# Side-chain recognition between a minibinder and an archaeal DUF3126 protein

The target was a DUF3126 family protein from Euryarchaeota: MAVNREQQQKVLTKVREILSTYHTRDAVKIELESRGFTIRAEHGDVVSLENTPAEIFVQLFVNDRGDIVDTHVVTFEEIELRPPAKE

The starting design was a minibinder of 91 residues: NEYAGLSPEEREARGRELWRRAMRRLYMIAQNRARQVPATGRVELFRRRLLREIRRLLREARRRLTRKYLRRFLEFVEWEMEYFEEVARQQ

Computed backbone of the complex, before any changes:
């Protein structure tokens, strides 16, 4: 079933709001899980989450205190596109 | 056989779905391992783990994907491996 683009954008907007509002791994995990994300991997300083119906991945990179130091938000389509040519 | 009894249209849809699943797993593993390098400084550890995990994904992909989607998957494996080595070189 094809993803609903309007719904996907609403979820992306909410994800961005969550990441701008909360700064710890634990708080962001709770908020994202409440919005349909499932944890796919958790290794020390990296947490990966997926919302399959919205076709969104989120990755959180954390320091030793559990604070988020970087994030990566992508859609399944962005993952599936051919990478830019290398130089 | 993932494709037994499928019409040509159904075979294409099944192949695309299996390819999408493989792509998501590849992305998760490759990006997590590459980004652990600057976070830890443990380049050889994560190169070895990435290679082991990629070999596992490739075995499954060869078994399950159509020729068309396997070729596409292999292109992305190369891209993710090259990205890892670029990250590693910057350490």
């Amino acid at each position: 079933m094809a993803v609903n683009r309007e719904q996907q954008q609403k979820v992306l907007t909410k994800v961005r709001e969550i990441l701008s509002t909360y700064h710890t791994r634990d708080a962001v995990k709770i908020e994202l899980e409440s919005r349909g994300f499932t944890i796919r991997a958790e290794h020390g300083d990296v947490v990966s989450l997926e919302n399959t119906p919205a076709e969104i991945f989120v990755q959180l990179f954390v320091n030793d205190r559990g604070d988020i130091v970087d994030t990566h938000v992508v859609t399944f389509e962005e993952i599936e596109l051919r990478p830019p040519a290398k130089e | 056989n993932e494709y037994a009894g499928l019409s040509p249209e159904e075979r294409e849809a099944r192949g695309r779905e299996l390819w999408r699943r493989a792509m998501r797993r590849l992305y998760m593993i490759a990006q997590n391992r590459a980004r652990q390098v600057p976070a830890t400084g443990r380049v050889e550890l994560f190169r070895r783990r990435l290679l082991r995990e990629i070999r596992r994904l490739l075995r499954e992909a060869r078994r399950r994907l159509t020729r068309k989607y396997l070729r596409r998957f292999l292109e992305f494996v190369e891209w993710e491996m090259e990205y890892f080595e670029e990250v590693a070189r910057q350490q």

The site spanned the target's strands, a helix and nearby loops. The strands presented nonpolar side chains, including V46, F57, F61 and V74, among polar ones such as R40, E50, E55, Q59 and H72. The helix supplied F76, I79, E80 and R82, and the loops added H43, D45, P83 and P84. The starting binder laid its helix 1 across the site, while its helix 3 met the target's helix.

All structures and binding outcomes described here came from computation, and none was measured. Each candidate was made from, and compared with, the incumbent, meaning the best design up to that point. Substitutions always refer to the binder.

## 1. R21D + Q31T

The candidate carrying R21D + Q31T outperformed the starting design in silico by a wide margin and became the incumbent. On binder helix 1, R21 had lacked a steady partner, whereas D21 formed a salt bridge with target R40. Binder Q31 had only grazed target Q59, but the shorter threonine hydrogen-bonded to it and rested against target H72. Binder M23 also reached target E80, and binder R25 came near the like-charged target R40. Either new polar pairing could have contributed to the gain.

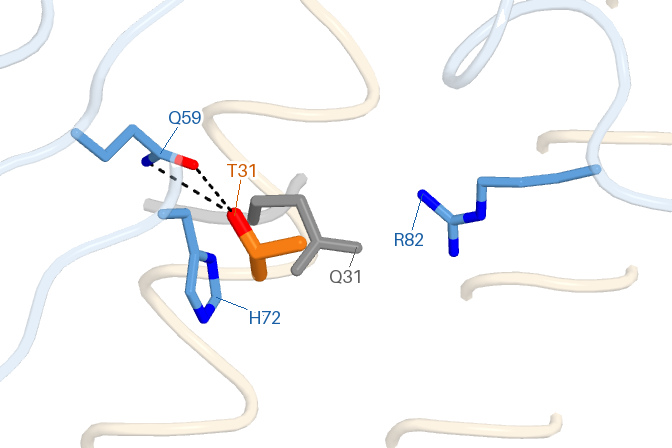
Q31T is shown with target Q59, H72 and R82, the old side chain in gray, the new in orange and the target residues in blue. Throughout, dashed lines are the polar contacts of just the one model drawn; some don't hold up in repeat predictions, and the text doesn't count them.

## 2. N32H

N32H was computed to be favorable and was carried forward. In the incumbent, this helix 1 asparagine made only marginal contact with target V46 and F61. Histidine packed against target V46 and hydrogen-bonded to target D45. Its ring offers both a flat face and a hydrogen-bond donor, which probably suited a spot where a nonpolar residue adjoins an acidic one. Binder R35 also gained packing against target D70.

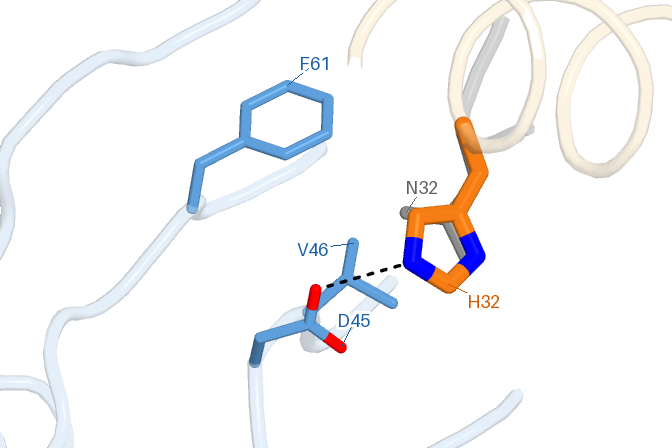
N32H is shown beside target D45, V46 and F61.

## 3. W79Y

Predicted affinity was essentially unchanged by W79Y, and the incumbent stayed. The helix 3 tryptophan had lain against target R82 and P84 and hydrogen-bonded to the backbone of target P83. Tyrosine gave up that bond and packed along target P83, P84 and A85, while binder H32 and Q36 gained contacts with target D45. The gains and losses may have roughly cancelled.

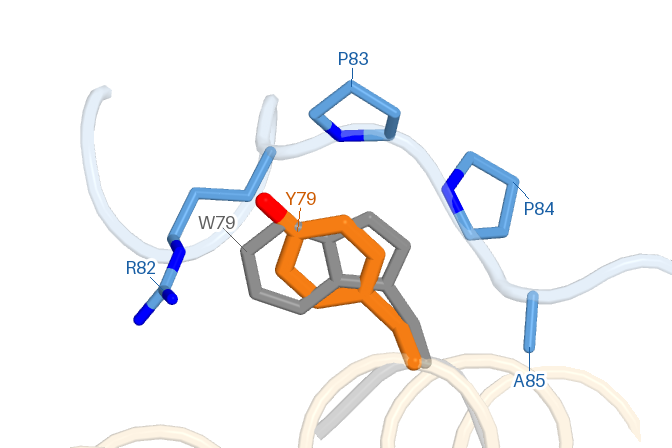
W79Y is shown with target R82, P83, P84 and A85.

## 4. M23F + Q36Y

With M23F + Q36Y, the candidate was expected to be a much weaker binder and was set aside. On helix 1, M23 had fitted against target I79 and E80, and Q36 had brushed target D45. The candidate could not be placed reliably on the target, so its contacts were unknown. A rigid ring may not fit where flexible methionine did, although the added bulk at position 36 could also have been responsible.

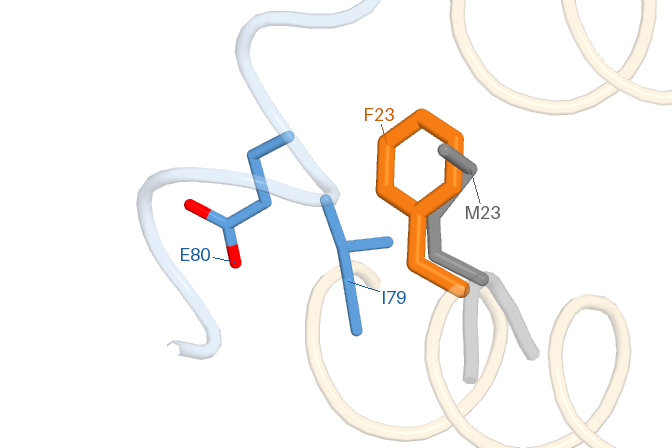
M23F is shown next to target I79 and E80.

## 5. Y27N + E80R

Y27N + E80R was computed to be strongly unfavorable and was not kept. Binder Y27, on helix 1, had spanned target F57, Q59, V74 and I79, and binder E80, on helix 3, had formed a salt bridge with target R82. No dependable binding arrangement emerged. Asparagine would cover much less nonpolar surface than tyrosine, and arginine would reverse a complementary charge, but this pair alone could not distinguish the two effects.

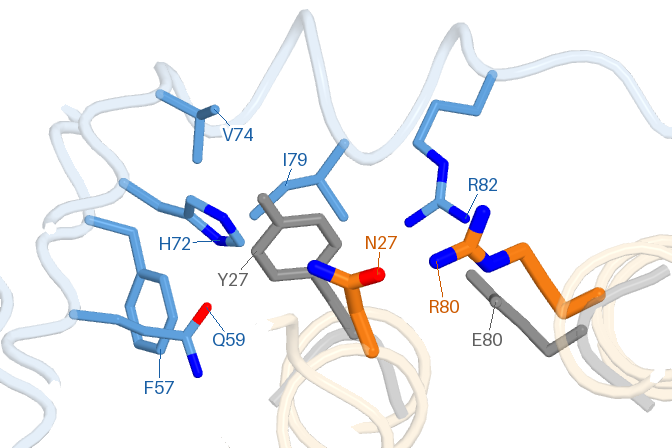
Y27N + E80R is overlaid on the incumbent's pose, with target F57, Q59, H72, V74, I79 and R82.

## 6. W19F + A34E + E80R

The combination W19F + A34E + E80R performed about as well in silico as the incumbent, which was retained. Binder position 19 lost its packing against target E80, position 80 lost its salt bridge to target R82, and position 34 had no steady contact in either form. Binder Y27 gained a hydrogen bond to target H72. Since E80R was tolerated here, Y27N became the likelier cause of the previous candidate's decline.

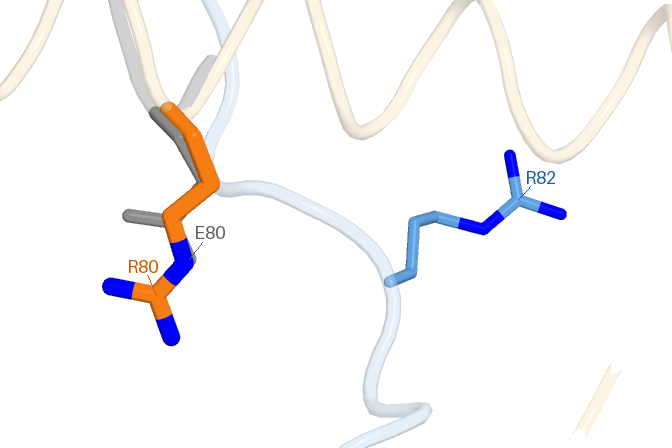
E80R is shown with target R82.

## 7. R25Y

Predicted affinity was far lower with R25Y, so arginine remained. This helix 1 residue had sat close to target R40, and removing a like charge might have seemed helpful. Yet the tyrosine candidate had no credible placement on the target. The contacts did not explain the loss, a reminder that an apparent repulsion is weak evidence that a residue can be replaced.

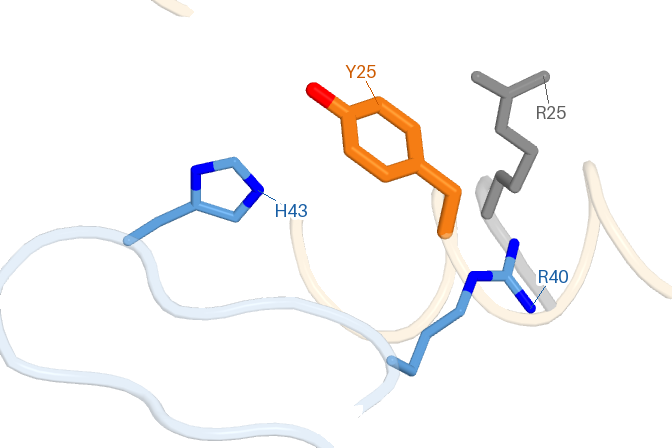
R25Y is shown near target R40 and H43.

## 8. F76E

F76E greatly underperformed the incumbent in silico and was dropped. The phenylalanine on binder helix 3 had leaned on target E80 and R82, and the glutamate candidate yielded no trustworthy complex. A plausible reason was the cost of bringing a carboxylate, partly stripped of water, close to the negative charge of target E80.

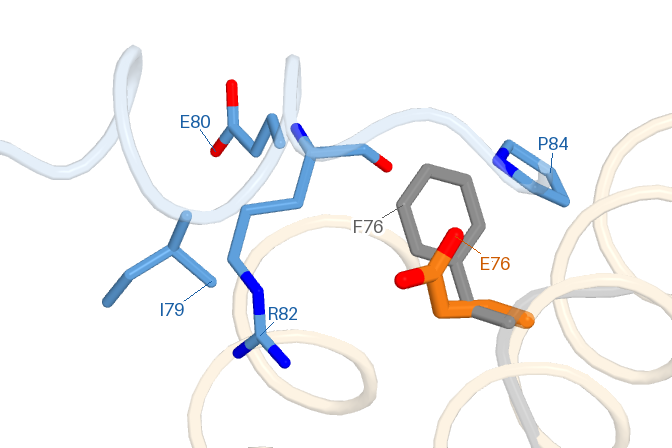
F76E is overlaid on the incumbent's pose, with target I79, E80, R82 and P84.

## 9. W79V + E82W

A much weaker binder was expected from W79V + E82W, and neither substitution was kept. Valine retained none of the contacts of binder W79 with target R82, P83 and P84. Binder E82 had skimmed target K86, and its replacement found no steady partner. The binder also shifted, separating its M23 from target I79 and E80 and its M28 from target A41. Changes on helix 3 thus appeared able to unsettle helix 1.

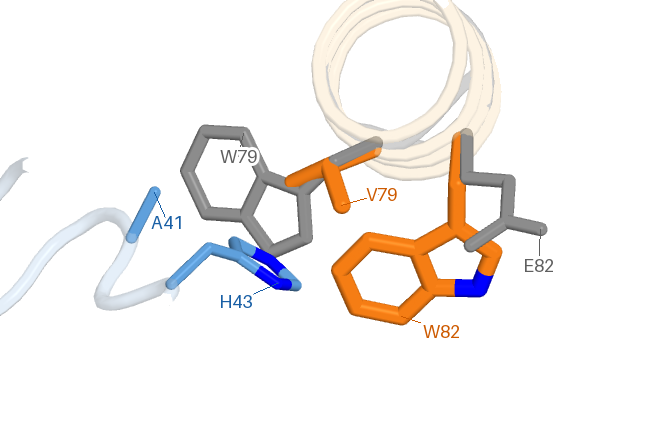
W79V + E82W is shown with the earlier binder overlaid on the new pose, alongside target A41 and H43.

## 10. R35F + W79Y + Y83E

Predicted affinity was higher for R35F + W79Y + Y83E, which became the incumbent. Binder R35 had packed against target F61 and formed a salt bridge with target D70. Phenylalanine exchanged that ion pair for packing across target D45, F61 and V69. Binder Y79 lay against target P83 and P84, and position 83 had no steady contact before or after. Binder Y27, M28 and H32 gained contacts with target H72, R40 and H43, respectively.

W79Y alone had been neutral, so an aromatic ring on the nonpolar patch at target F61 and V69 was a reasonable explanation, though an indirect effect of Y83E could not be excluded.

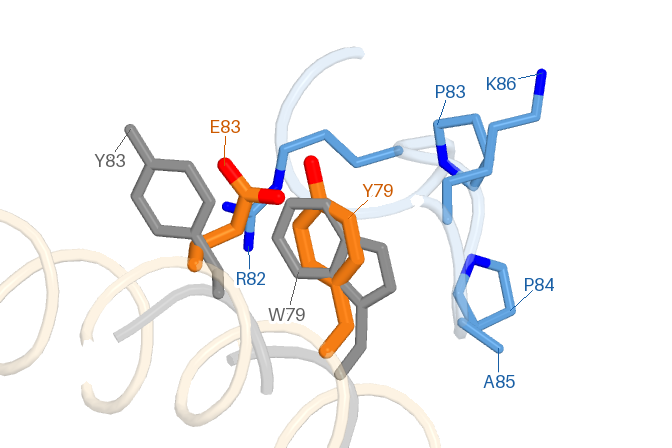
W79Y + Y83E is shown with target R82, P83, P84, A85 and K86.

## 11. G15A + F76A

G15A + F76A was computed to be unfavorable, leaving the incumbent in place. Position 15, on helix 1, made no steady target contact with either residue. At position 76, alanine gave up the packing against target E80 and R82 and scarcely reached target P83. Binder M23, M28 and F35 lost contact with target I79, A41 and V69, respectively. This candidate alone could not assign that loosening to either substitution.

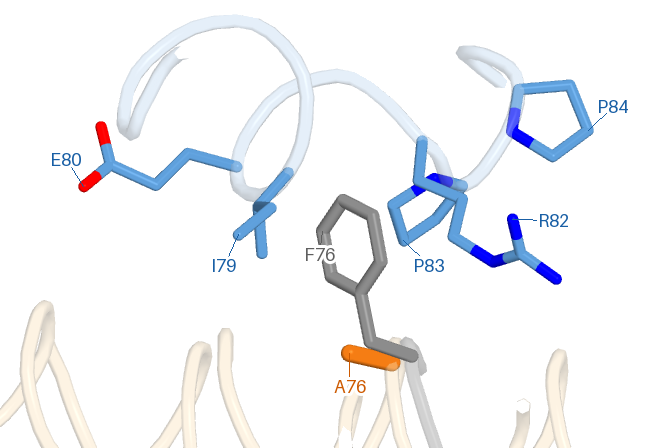
F76A is shown with target I79, E80, R82, P83 and P84.

## 12. H32D + F76A + E80N

The candidate with H32D + F76A + E80N underperformed in silico and was not adopted. Binder H32 had packed against target H43 and V46 and hydrogen-bonded to target D45, whereas aspartate set a like charge beside that acid. Binder A76 had no steady contact, and N80 kept only a glancing one with target R82 in place of the salt bridge. Binder Y27, M28 and F35 each lost some packing, although binder R33 reached target F61. Repulsion at position 32 was a likely contributor but was not tested separately.

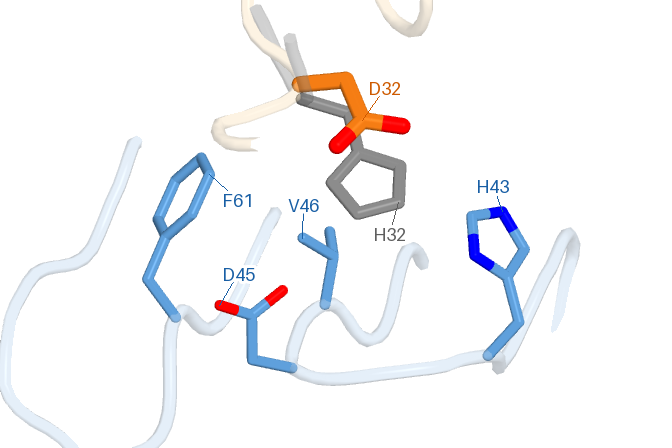
H32D is shown among target H43, D45, V46 and F61.

## 13. R20E + M23I + E82A

For R20E + M23I + E82A, predicted affinity was much lower, and the incumbent stood. Binder R20 had formed salt bridges with target E55 and E80, M23 had packed against target I79 and E80, and E82 had lightly touched target A85 and K86. The new complex was too uncertain to interpret. Reversing a charge held between two acids was the most obvious liability, though β-branched isoleucine may also have fitted poorly.

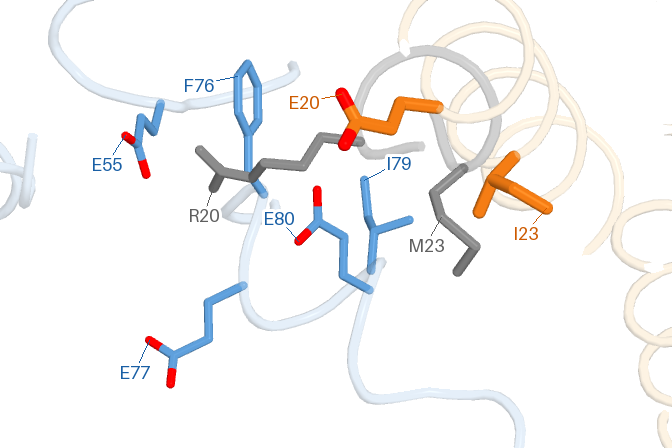
R20E + M23I is shown with target E55, F76, E77, I79 and E80.

## 14. M23I + R24W + T31M

M23I + R24W + T31M was computed to be highly unfavorable and was discarded. Besides altering binder M23, it removed the arginine that paired with target E50 and lay against target F76, along with the threonine that hydrogen-bonded to target Q59. No reliable docked structure resulted. Bulky nonpolar replacements may have crowded the site and left polar partners unsatisfied, but no single substitution could be blamed.

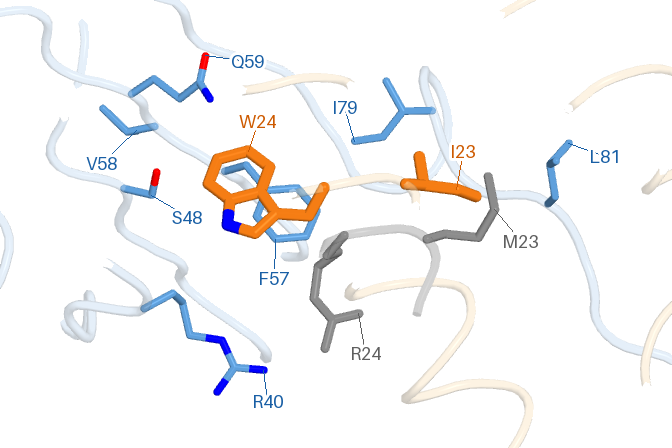
R24W + M23I is shown with target residues including R40, S48, F57, Q59 and I79.

## 15. F35W

F35W was computed to be roughly neutral, so phenylalanine was retained. Tryptophan preserved the packing against target D45 and F61 but not that against target V69. The patch appeared to accept either aromatic side chain, with no evident reward for the larger one.

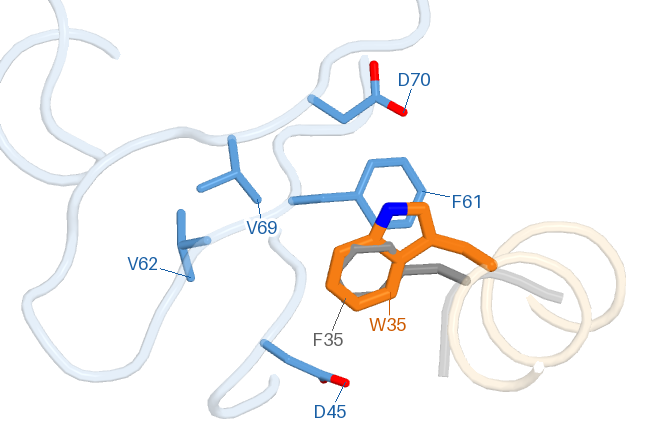
F35W is shown with target D45, F61, V62, V69 and D70.

## 16. F76A

On its own, F76A was expected to give a stronger binder, and this candidate became the incumbent. The ring's packing against target E80 and R82 gave way to a faint contact with target P83, against which binder M23 now also packed. A small, uncharged residue may have let this part of the target settle closer to helix 1.

The result suggested that F76E had suffered from its charge more than from losing the ring. It also pointed to the accompanying substitutions in candidates 11 and 12, namely G15A in one and H32D, E80N or both in the other, as the source of their lower predicted affinity.

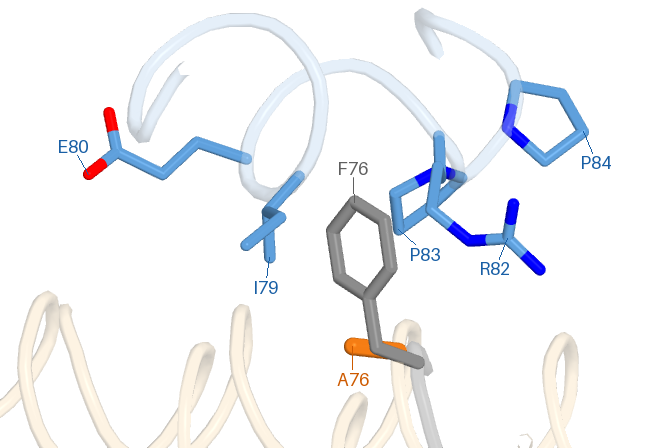
F76A is shown beside target I79, E80, R82, P83 and P84.

## 17. D21E

D21E underperformed severely in silico, and aspartate was kept. Glutamate still formed the salt bridge with target R40, but binder M28 no longer packed against that arginine, and binder H32 and Q36 lost their hydrogen bonds to target D45. The extra methylene may have preserved the ion pair at the expense of the surrounding geometry, although that would only partly explain so large an effect.

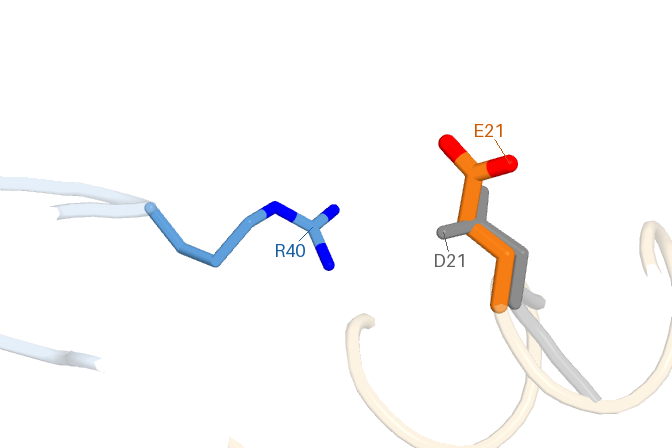
D21E is shown with target R40.

## 18. R20K + D21I

Predicted affinity was lower with R20K + D21I, and the pair was not carried forward. Lysine still lay against target E80 but lacked arginine's salt bridges to target E55 and E80 and its packing against target F76. Isoleucine lost the salt bridge to target R40, from which binder R24 and M28 also parted. Ion pairs disappeared at both positions, so either substitution could have mattered.

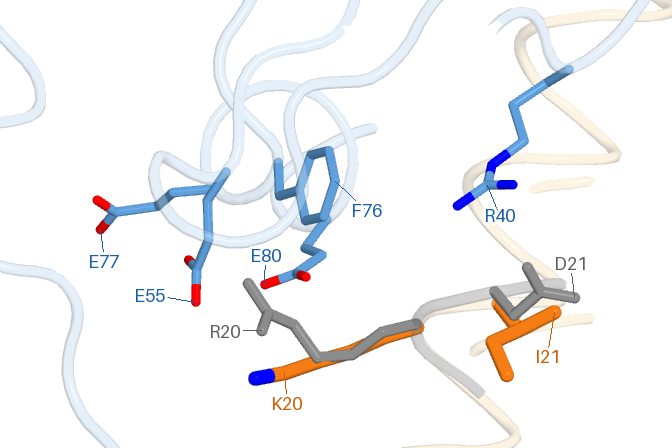
R20K + D21I is shown with target R40, E55, F76, E77 and E80.

## The resulting design and the preferences of the site

Candidate 16 was the best design overall, with a confidently modelled interface and a predicted affinity far higher than that of the start. It carried R21D + Q31T + N32H + R35F + F76A + W79Y + Y83E.

Its sequence was: NEYAGLSPEEREARGRELWRDAMRRLYMIATHRAFQVPATGRVELFRRRLLREIRRLLREARRRLTRKYLRRFLEAVEYEMEEFEEVARQQ

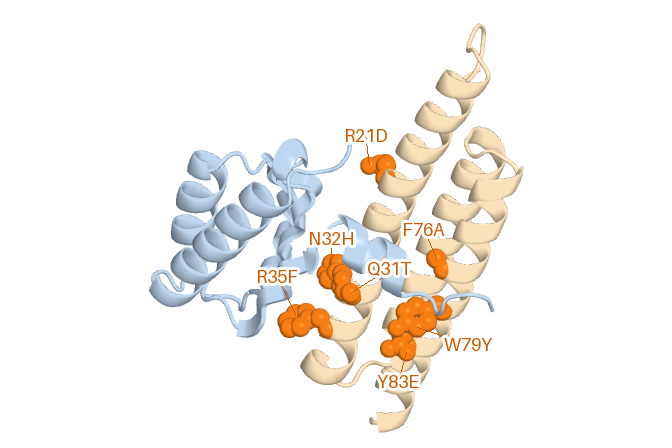
The whole final complex is shown with the target in pale blue, the binder in pale orange and the side chains that differ from the start as orange spheres.

The predictions favored an interface carried mainly by binder helix 1, with a nonpolar center. There, M23 lay against target I79, E80 and P83, Y27 covered target F57, V74 and I79, and M28 packed across the strands. Farther along, the models favored designs with an aromatic residue at position 35, against target F61.

Around that center, they favored polar side chains matched in length as well as charge: arginine at 20 for target E55 and E80, aspartate at 21 for target R40, arginine at 24 for target E50, threonine at 31 for target Q59 and histidine at 32 for target D45. On helix 3, they preferred alanine at 76 and accepted tyrosine or tryptophan at 79, beside the target's prolines. The contacts of binder W19 and E80 appeared dispensable.

The clearest changes to avoid, each computed to be very unfavorable alone, were glutamate at binder position 21 or 76 and tyrosine at 25. Evidence from combined substitutions argued less directly against an acid at 20 or 32, a small residue at 27 or 79, a ring or β-branch at 23, bulky nonpolar residues at 24 and 31, and alanine in place of G15.